Replacements in a nanobody against a ParE-like toxin

The starting design was a 125-residue nanobody, modelled with its CDR3 and neighbouring framework lying against a ParE-like toxin domain-containing protein from Pseudomonadaceae. All structures and binding effects described here are model predictions, and experiments might show otherwise.

Target sequence: MHTIQAILSSCPHQVSACHKAKALDIDQALHAGVPFTALGGKRVRCREGLLRFKLGSDWRLLYQLVATGYVPCALVSRQCFERELKRRRVIKAYNLQSQEKQA

Starting nanobody: QVQLVESGGGSVQAGGSLRLSCAASGSLSSSKALGWFRQAPGKEREGVAALEVKDGGTYYADSVKGRFTVSLDNAKNTVYLQMNSLKPEDTALYYCAAIRLNPDEDDGDGITFYWGQGTQVTVSA

Predicted starting complex, target first:
């Protein structure tokens, strides 16, 4: 299980101190029970339970919503995040197409 | 921009009560949420309580549930934290925060935290 401290210590060097501070603020608010929507978080459609928070235009902070609360997963660039979503959508479409052909 | 000033901190015996106030220079009603955070010496800051402005929903850390109450007085533009049944482990510097949407970011999803300077609460055994 990752902590926000572990995520920030291993995140890309280009992430500013300002953005790291915002990530900590979000994490502390989530653990006080503030709903992710009040913090600008959004569900990621192609990944069940995955939540995305914006840190400026260039960075995305990711959490997994589990039965026991919010678990930080990663801090990635916007480009990396968008590339992963596109890849996941293609895999999902391929799996549905394969299932239809077998039927 | 909003500026926040906490007050009401002090020293109290275990089992006592305190009420913290957080007065704001800008309207608190335009915020998404209002919160109280605390930092004990040698520890990381933690969230304590929060209020979602739109519907008045309140949220509490497990360690303070049933003892602390957050509220907003719109007429006074002030958020409060009522702290009852205080324990020595509640000793900390308490900060209020306003959580607002940053309208200049794409999609309107960005937020900004505005922080006060903090007020000290000390609970003696």

Residues are numbered sequentially along each chain, without an antibody numbering scheme. The nanobody's F37, R45, F113 and W115 lay along the target helix carrying D25, I26, Q28 and A29. Its I99 and I111 met target L39, K32 touched A38, and Y59 rested on the loop at G33 and P35. Acidic CDR3 residues faced the target's K22, K42, R52 and K54. Each step modified the working design, meaning the best so far, and was compared with it.

Step 1. D109L, in CDR3, was predicted to impair binding. The aspartate had formed salt bridges with target K42, R52 and K54, whereas the leucine found no lasting partner. In this version of the loop, position 109 was probably the main counterweight to that basic patch, so removing its charge was costly. The aspartate stayed.

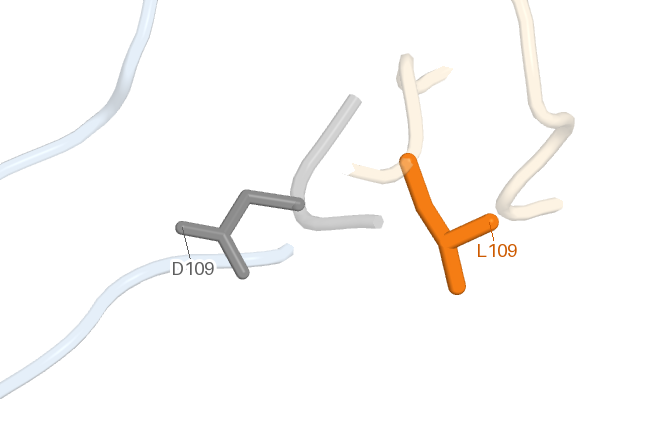
D109L, with the old binder laid onto the new pose; close-ups show old side chains in gray, new ones in orange and target residues in blue, though none is near enough here. In every panel, a dashed line is a polar contact in that particular model; the text counts only contacts that most of the models share.

Step 2. With A50S in CDR2 and D107G and F113I in CDR3, predicted affinity was lower. A50 had only grazed target V34, but D107 had paired with K54 and F113 had covered D25, I26 and A29. The variant could not be placed reliably and was dropped. Losing either the charge or the broad ring could have been responsible.

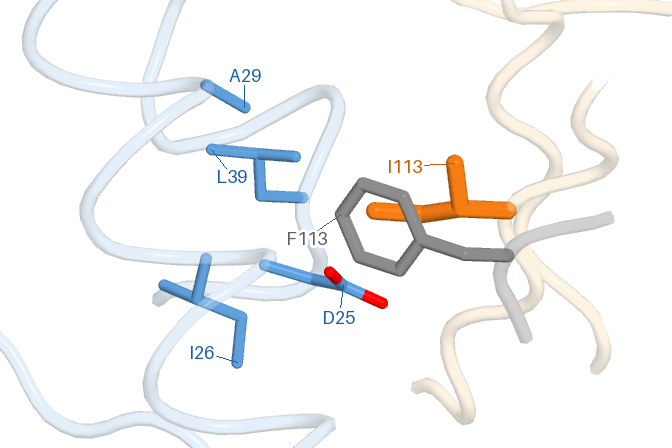
F113I beside target D25, I26, A29 and L39.

Step 3. The CDR3 replacements E105D, G108D and G110L were together predicted to improve binding. Shortening residue 105 gave up its salt bridge to target K22. However, where neither glycine had held a contact, D108 now paired with R52, and both it and L110 lay against K54. Elsewhere in the loop, L101 reached target L39 and G40 and D104 paired with K54, while D109 let go of K42 and R52. The gain plausibly came from this reorganization, with acids meeting the basic groups and leucine covering the lysine's hydrocarbon stem. All three replacements entered the working design.

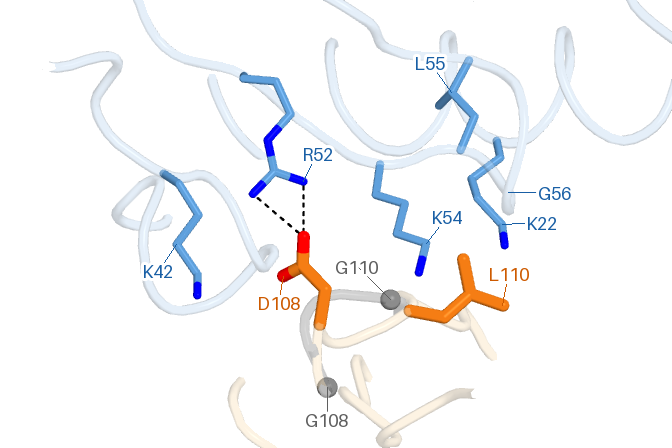
G108D and G110L with target K22, K42, R52, K54, L55 and G56.

Step 4. K32D and L34M in CDR1, combined with D109L, were strongly disfavored by the calculation and discarded. Beforehand, K32 had touched target A38, L34 had made no stable contact, and D109 only brushed K54. No dependable pose emerged, and such modest contacts do not explain so large a loss.

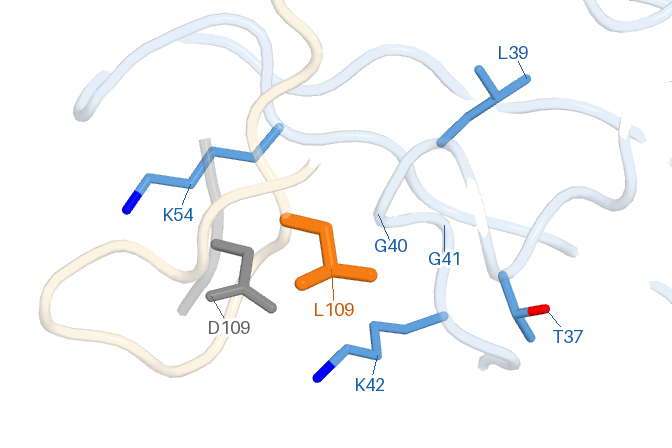
D109L, with the variant laid onto the earlier pose, near target L39, G40, K42 and K54.

Step 5. For Y59F in CDR2 with D106S and F113L in CDR3, the predicted effect was strongly negative. Y59 had rested on target G33 and P35, D106 had by now paired with K54 and R78, and F113 had covered the helix. The set removed a hydroxyl, a charge and an aromatic ring at once, leaving no reliable pose from which to apportion blame. None was kept.

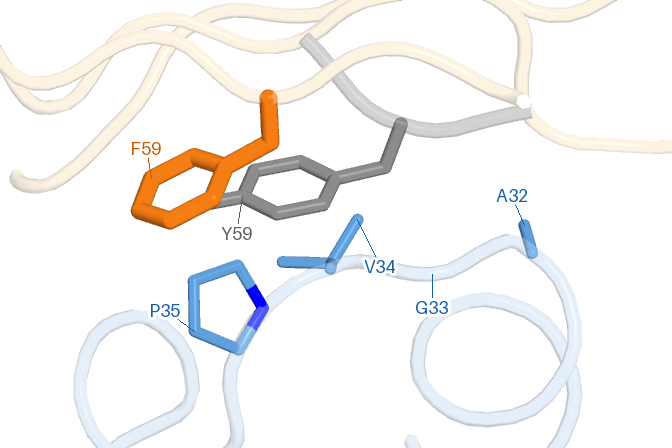
Y59F against target A32, G33, V34 and P35.

Step 6. I99E, in CDR3, was predicted to diminish binding sharply. The isoleucine had sat against target L39, and with glutamate the complex had no convincing arrangement. Since this was the only replacement, the loss belongs to position 99. A carboxylate beside a leucine would likely shed water without finding a compensating charge. I99 was retained.

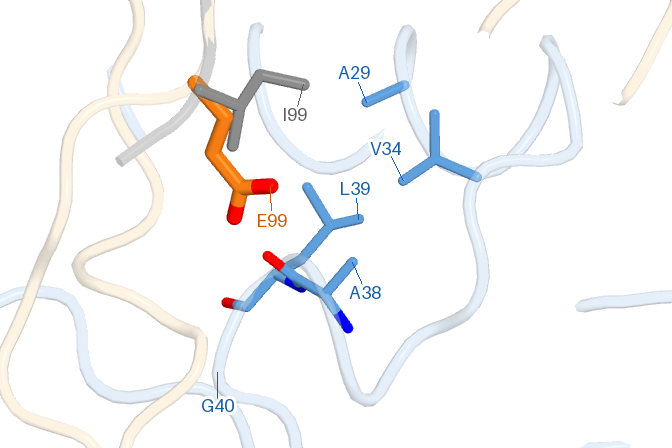
I99E, with the variant laid onto the earlier pose, near target A29, V34, A38, L39 and G40.

Step 7. Predicted affinity was far lower with A33Y in CDR1 and D108Y and F113R in CDR3. A33 had just reached target V34, D108 had engaged R52 and K54, and F113 had lain over D25, I26 and A29. The variant's placement was uncertain, and it was rejected. Arginine might seem a match for D25, but it would cover the adjacent nonpolar surface poorly. The lost acid at 108 or added bulk at 33 could also have mattered.

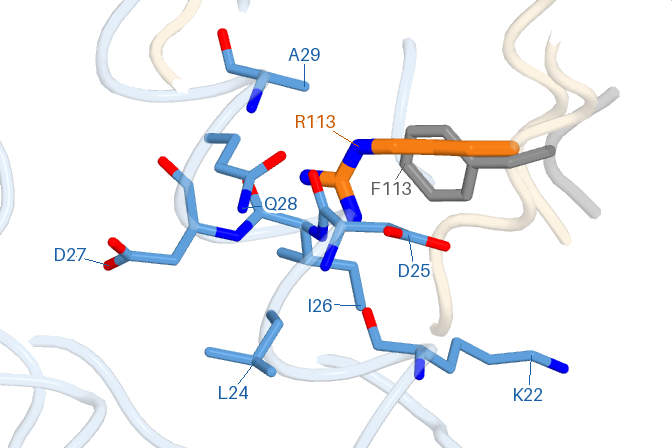
F113R, with the variant laid onto the earlier pose, beside target K22, D25, I26, Q28 and A29.

Step 8. I99S, L101G and F113W, all in CDR3, were predicted to impair binding severely. I99 and L101 had both contacted target L39, with L101 also reaching G40. Serine and glycine would strip away much of that hydrophobic cover, while tryptophan would need more room on the helix than phenylalanine. These explanations remain inferences, as no trustworthy pose was obtained. The working design stood.

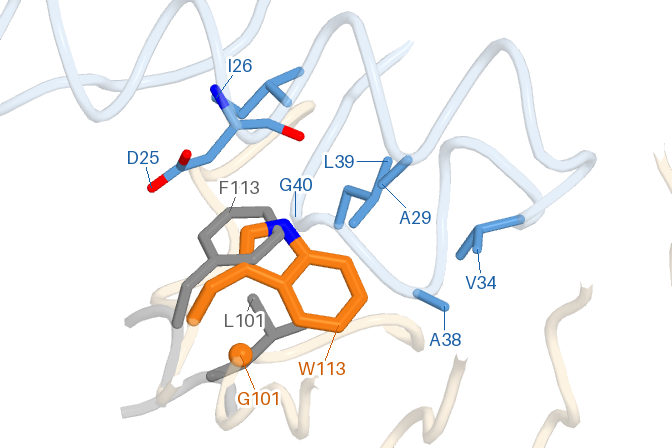
F113W and L101G, with the variant laid onto the earlier pose, near target D25, I26, A29, L39 and G40.

Step 9. The calculation strongly disfavored I111Y, in CDR3. The isoleucine had nestled among target K22, I26 and L39, with its backbone hydrogen-bonded to K22. Tyrosine yielded no credible docking arrangement, suggesting that the space was too tight for a long, rigid ring. It was not adopted.

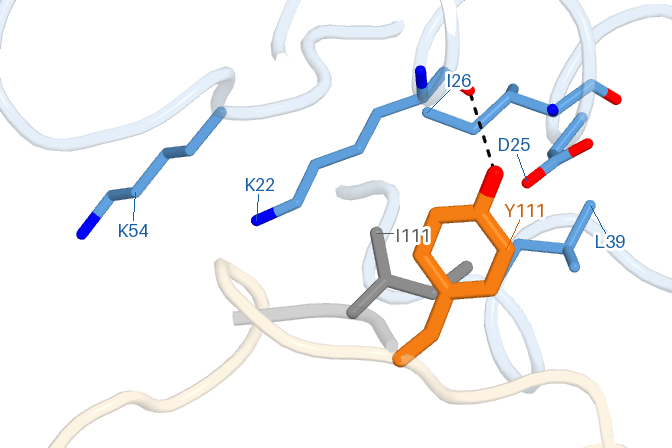
I111Y among target K22, D25, I26, L39 and K54.

Step 10. A50L in CDR2, with L101D and D104V in CDR3, had a large negative predicted effect. A50 had been at the edge of target V34, L101 against L39 and G40, and D104 paired with K54. The variant had no well-defined pose and was set aside. It put charge where the target was nonpolar and a nonpolar group where it was charged, and either mismatch, or crowding at 50, may have hurt.

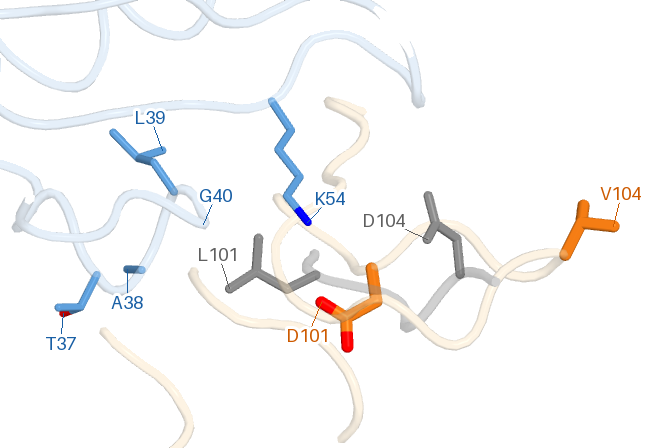
L101D and D104V with target T37, A38, L39, G40 and K54.

Step 11. K32W in CDR1, with D104W and F113Y in CDR3, was predicted to diminish binding. The nanobody adopted a different pose. Residue 32 left target A38, residue 104 exchanged its K54 salt bridge for contact with L85, and residue 113 left the helix to touch A93 and hydrogen-bond to its backbone. The new aromatic contacts apparently did not make up for the original interface, and the set was dropped.

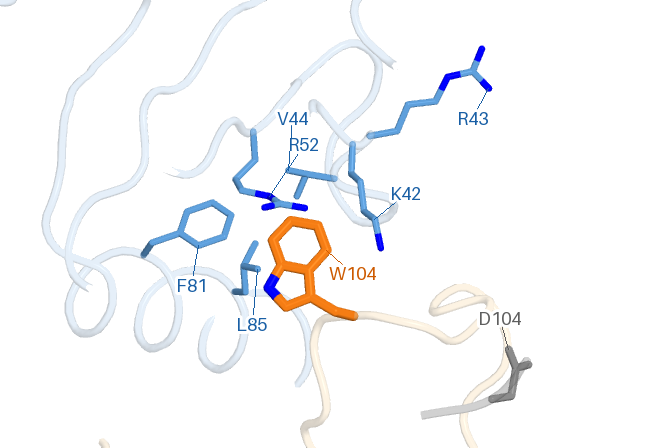
D104W, with the old binder laid onto the new pose, near target K42, R52, F81 and L85.

Step 12. I111V, in CDR3, was predicted to boost binding. Valine preserved the backbone hydrogen bond to target K22 and the contacts with K22, I26 and L39, while the neighbouring L110 gained contact with target L55. Taken with the tyrosine result, this suggests a snug site where a slightly smaller branched residue let the loop settle. V111 joined the working design.

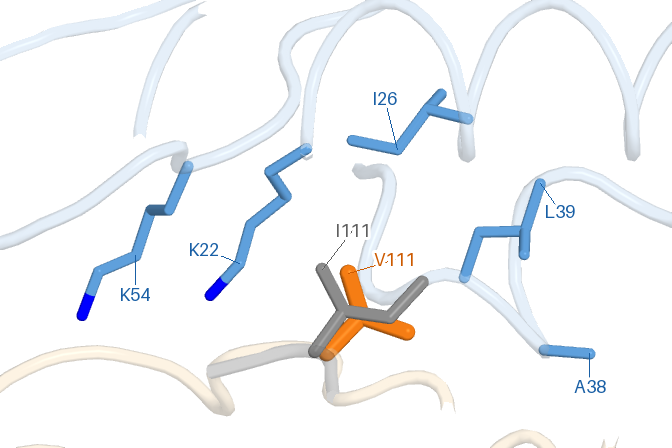
I111V among target K22, I26, A38, L39 and K54.

Step 13. D109L, made alone on this background, left predicted affinity essentially unchanged. Aspartate and leucine both merely skimmed target G40 and K54. Unlike in step 1, other CDR3 acids now served the basic patch, which probably made this charge dispensable. The replacement was not carried forward.

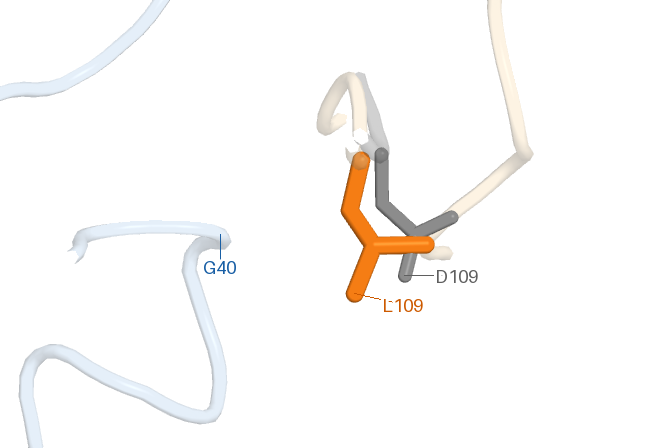
D109L beside target G40.

Step 14. The predicted effect of L34M, in CDR1, was neutral. Neither side chain made a persistent contact with the target, as fits a conservative exchange away from the interface. The working design kept its leucine.

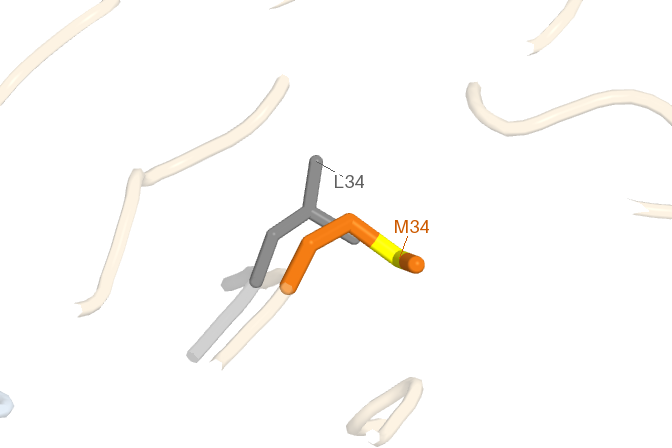
L34M, with no target residue close enough to draw.

Step 15. S29R, in CDR1, was neither favored nor disfavored by the calculation. Neither serine nor arginine engaged the target. A salt bridge that the working design had between D108 and target K42 disappeared without evident cost. S29 remained.

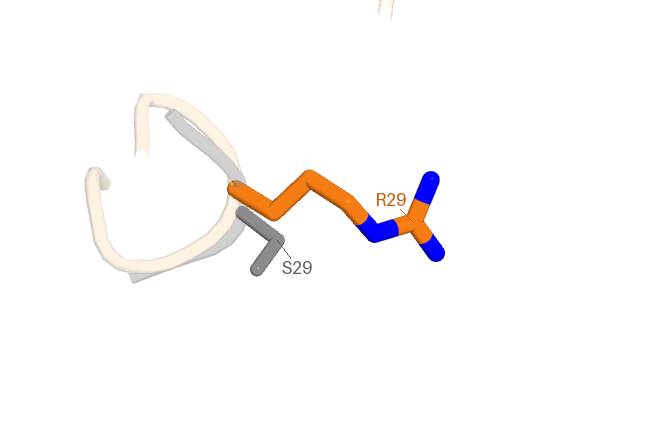
S29R, with no target residue close enough to draw.

Step 16. With L101A, D107P and D109K in CDR3, predicted affinity was much lower. L101 had covered target A38, L39 and G40, D107 had lacked a stable partner, and D109 had been marginal. No reliable pose remained, and the set was rejected. Alanine would reduce the hydrophobic cover, proline would constrain the loop, and lysine would bring positive charge toward a basic surface, but their effects could not be separated.

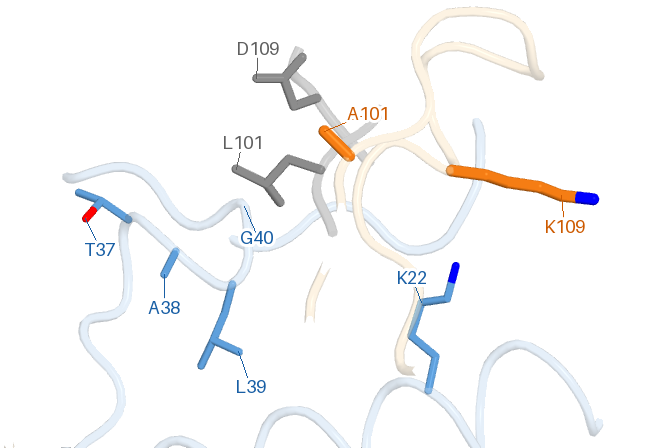
L101A and D109K with target K22, T37, A38, L39 and G40.

Step 17. K32D, in CDR1, made no appreciable difference to predicted binding and was not kept. Residue 32 lost touch with target A38 and D108 lost its bridge to K42, while Y59 gained contact with V34. Each replacement from step 4 had now proved neutral alone, so that earlier loss may have depended on their combination or on the I111 background.

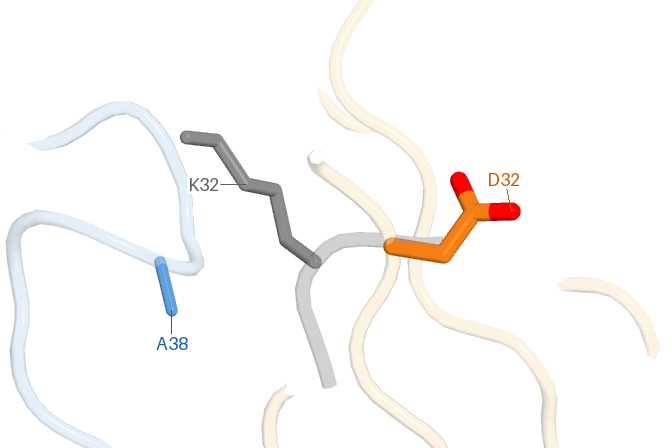
K32D beside target A38.

Step 18. L34M in CDR1, G57S in CDR2 and D109L in CDR3 were together predicted to improve binding, and were adopted. Residues 34 and 57 had no lasting target contact before or after, and 109 still only skimmed G40 and K54. The gains lay elsewhere: Y59 reached target V34, the D107 backbone hydrogen-bonded to K42, and D108 formed a salt bridge with K54. An indirect effect on loop shape is plausible. L34M and D109L had each been neutral alone, but G57S was never isolated, so it cannot be distinguished from a combined effect.

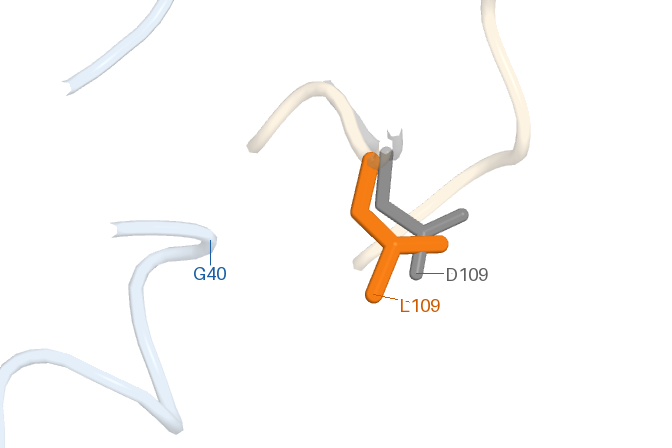
D109L beside target G40.

The best design overall came from step 18 and carried L34M, G57S, E105D, G108D, D109L, G110L and I111V. Its predicted binding was far better than that of the start, and its interface was modelled with confidence.

Final nanobody: QVQLVESGGGSVQAGGSLRLSCAASGSLSSSKAMGWFRQAPGKEREGVAALEVKDGSTYYADSVKGRFTVSLDNAKNTVYLQMNSLKPEDTALYYCAAIRLNPDDDDDLLVTFYWGQGTQVTVSA

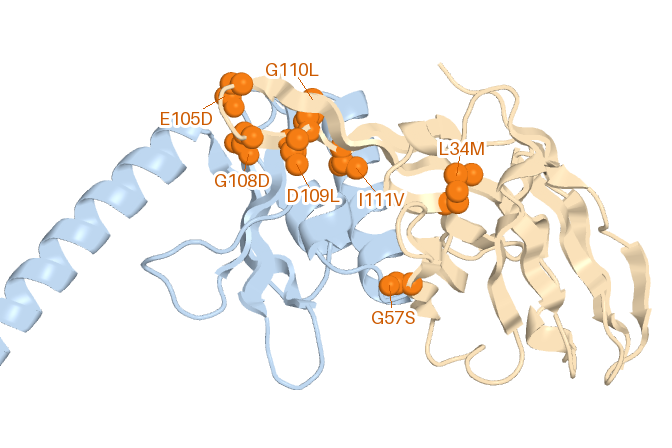
The whole final complex, with the target pale blue, the binder pale orange and side chains that differ from the start as orange spheres.

For this target, the predictions favor aliphatic side chains around its L39 and I26: isoleucine at binder position 99, leucine at 101 and a compact valine at 111. They favor acids at 104, 105 and 108 facing target K54, with D108 also reaching K42 and R52, and leucine at 110 against K54 and L55. Position 109 appeared to need its acid only until neighbouring residues took over. Along the target helix, binder F37, R45, F113 and W115 supplied the cover, with R45 pairing with D25, while Y59 lay on the loop from G33 to P35. Every variant replacing F113 fared worse, although always alongside other replacements. The clearest things to avoid are an acid at 99, a bulky ring at 111, and removing negative charge from the basic patch without a substitute. Shrinking or charging L101 was also disfavored, though only tested in combination.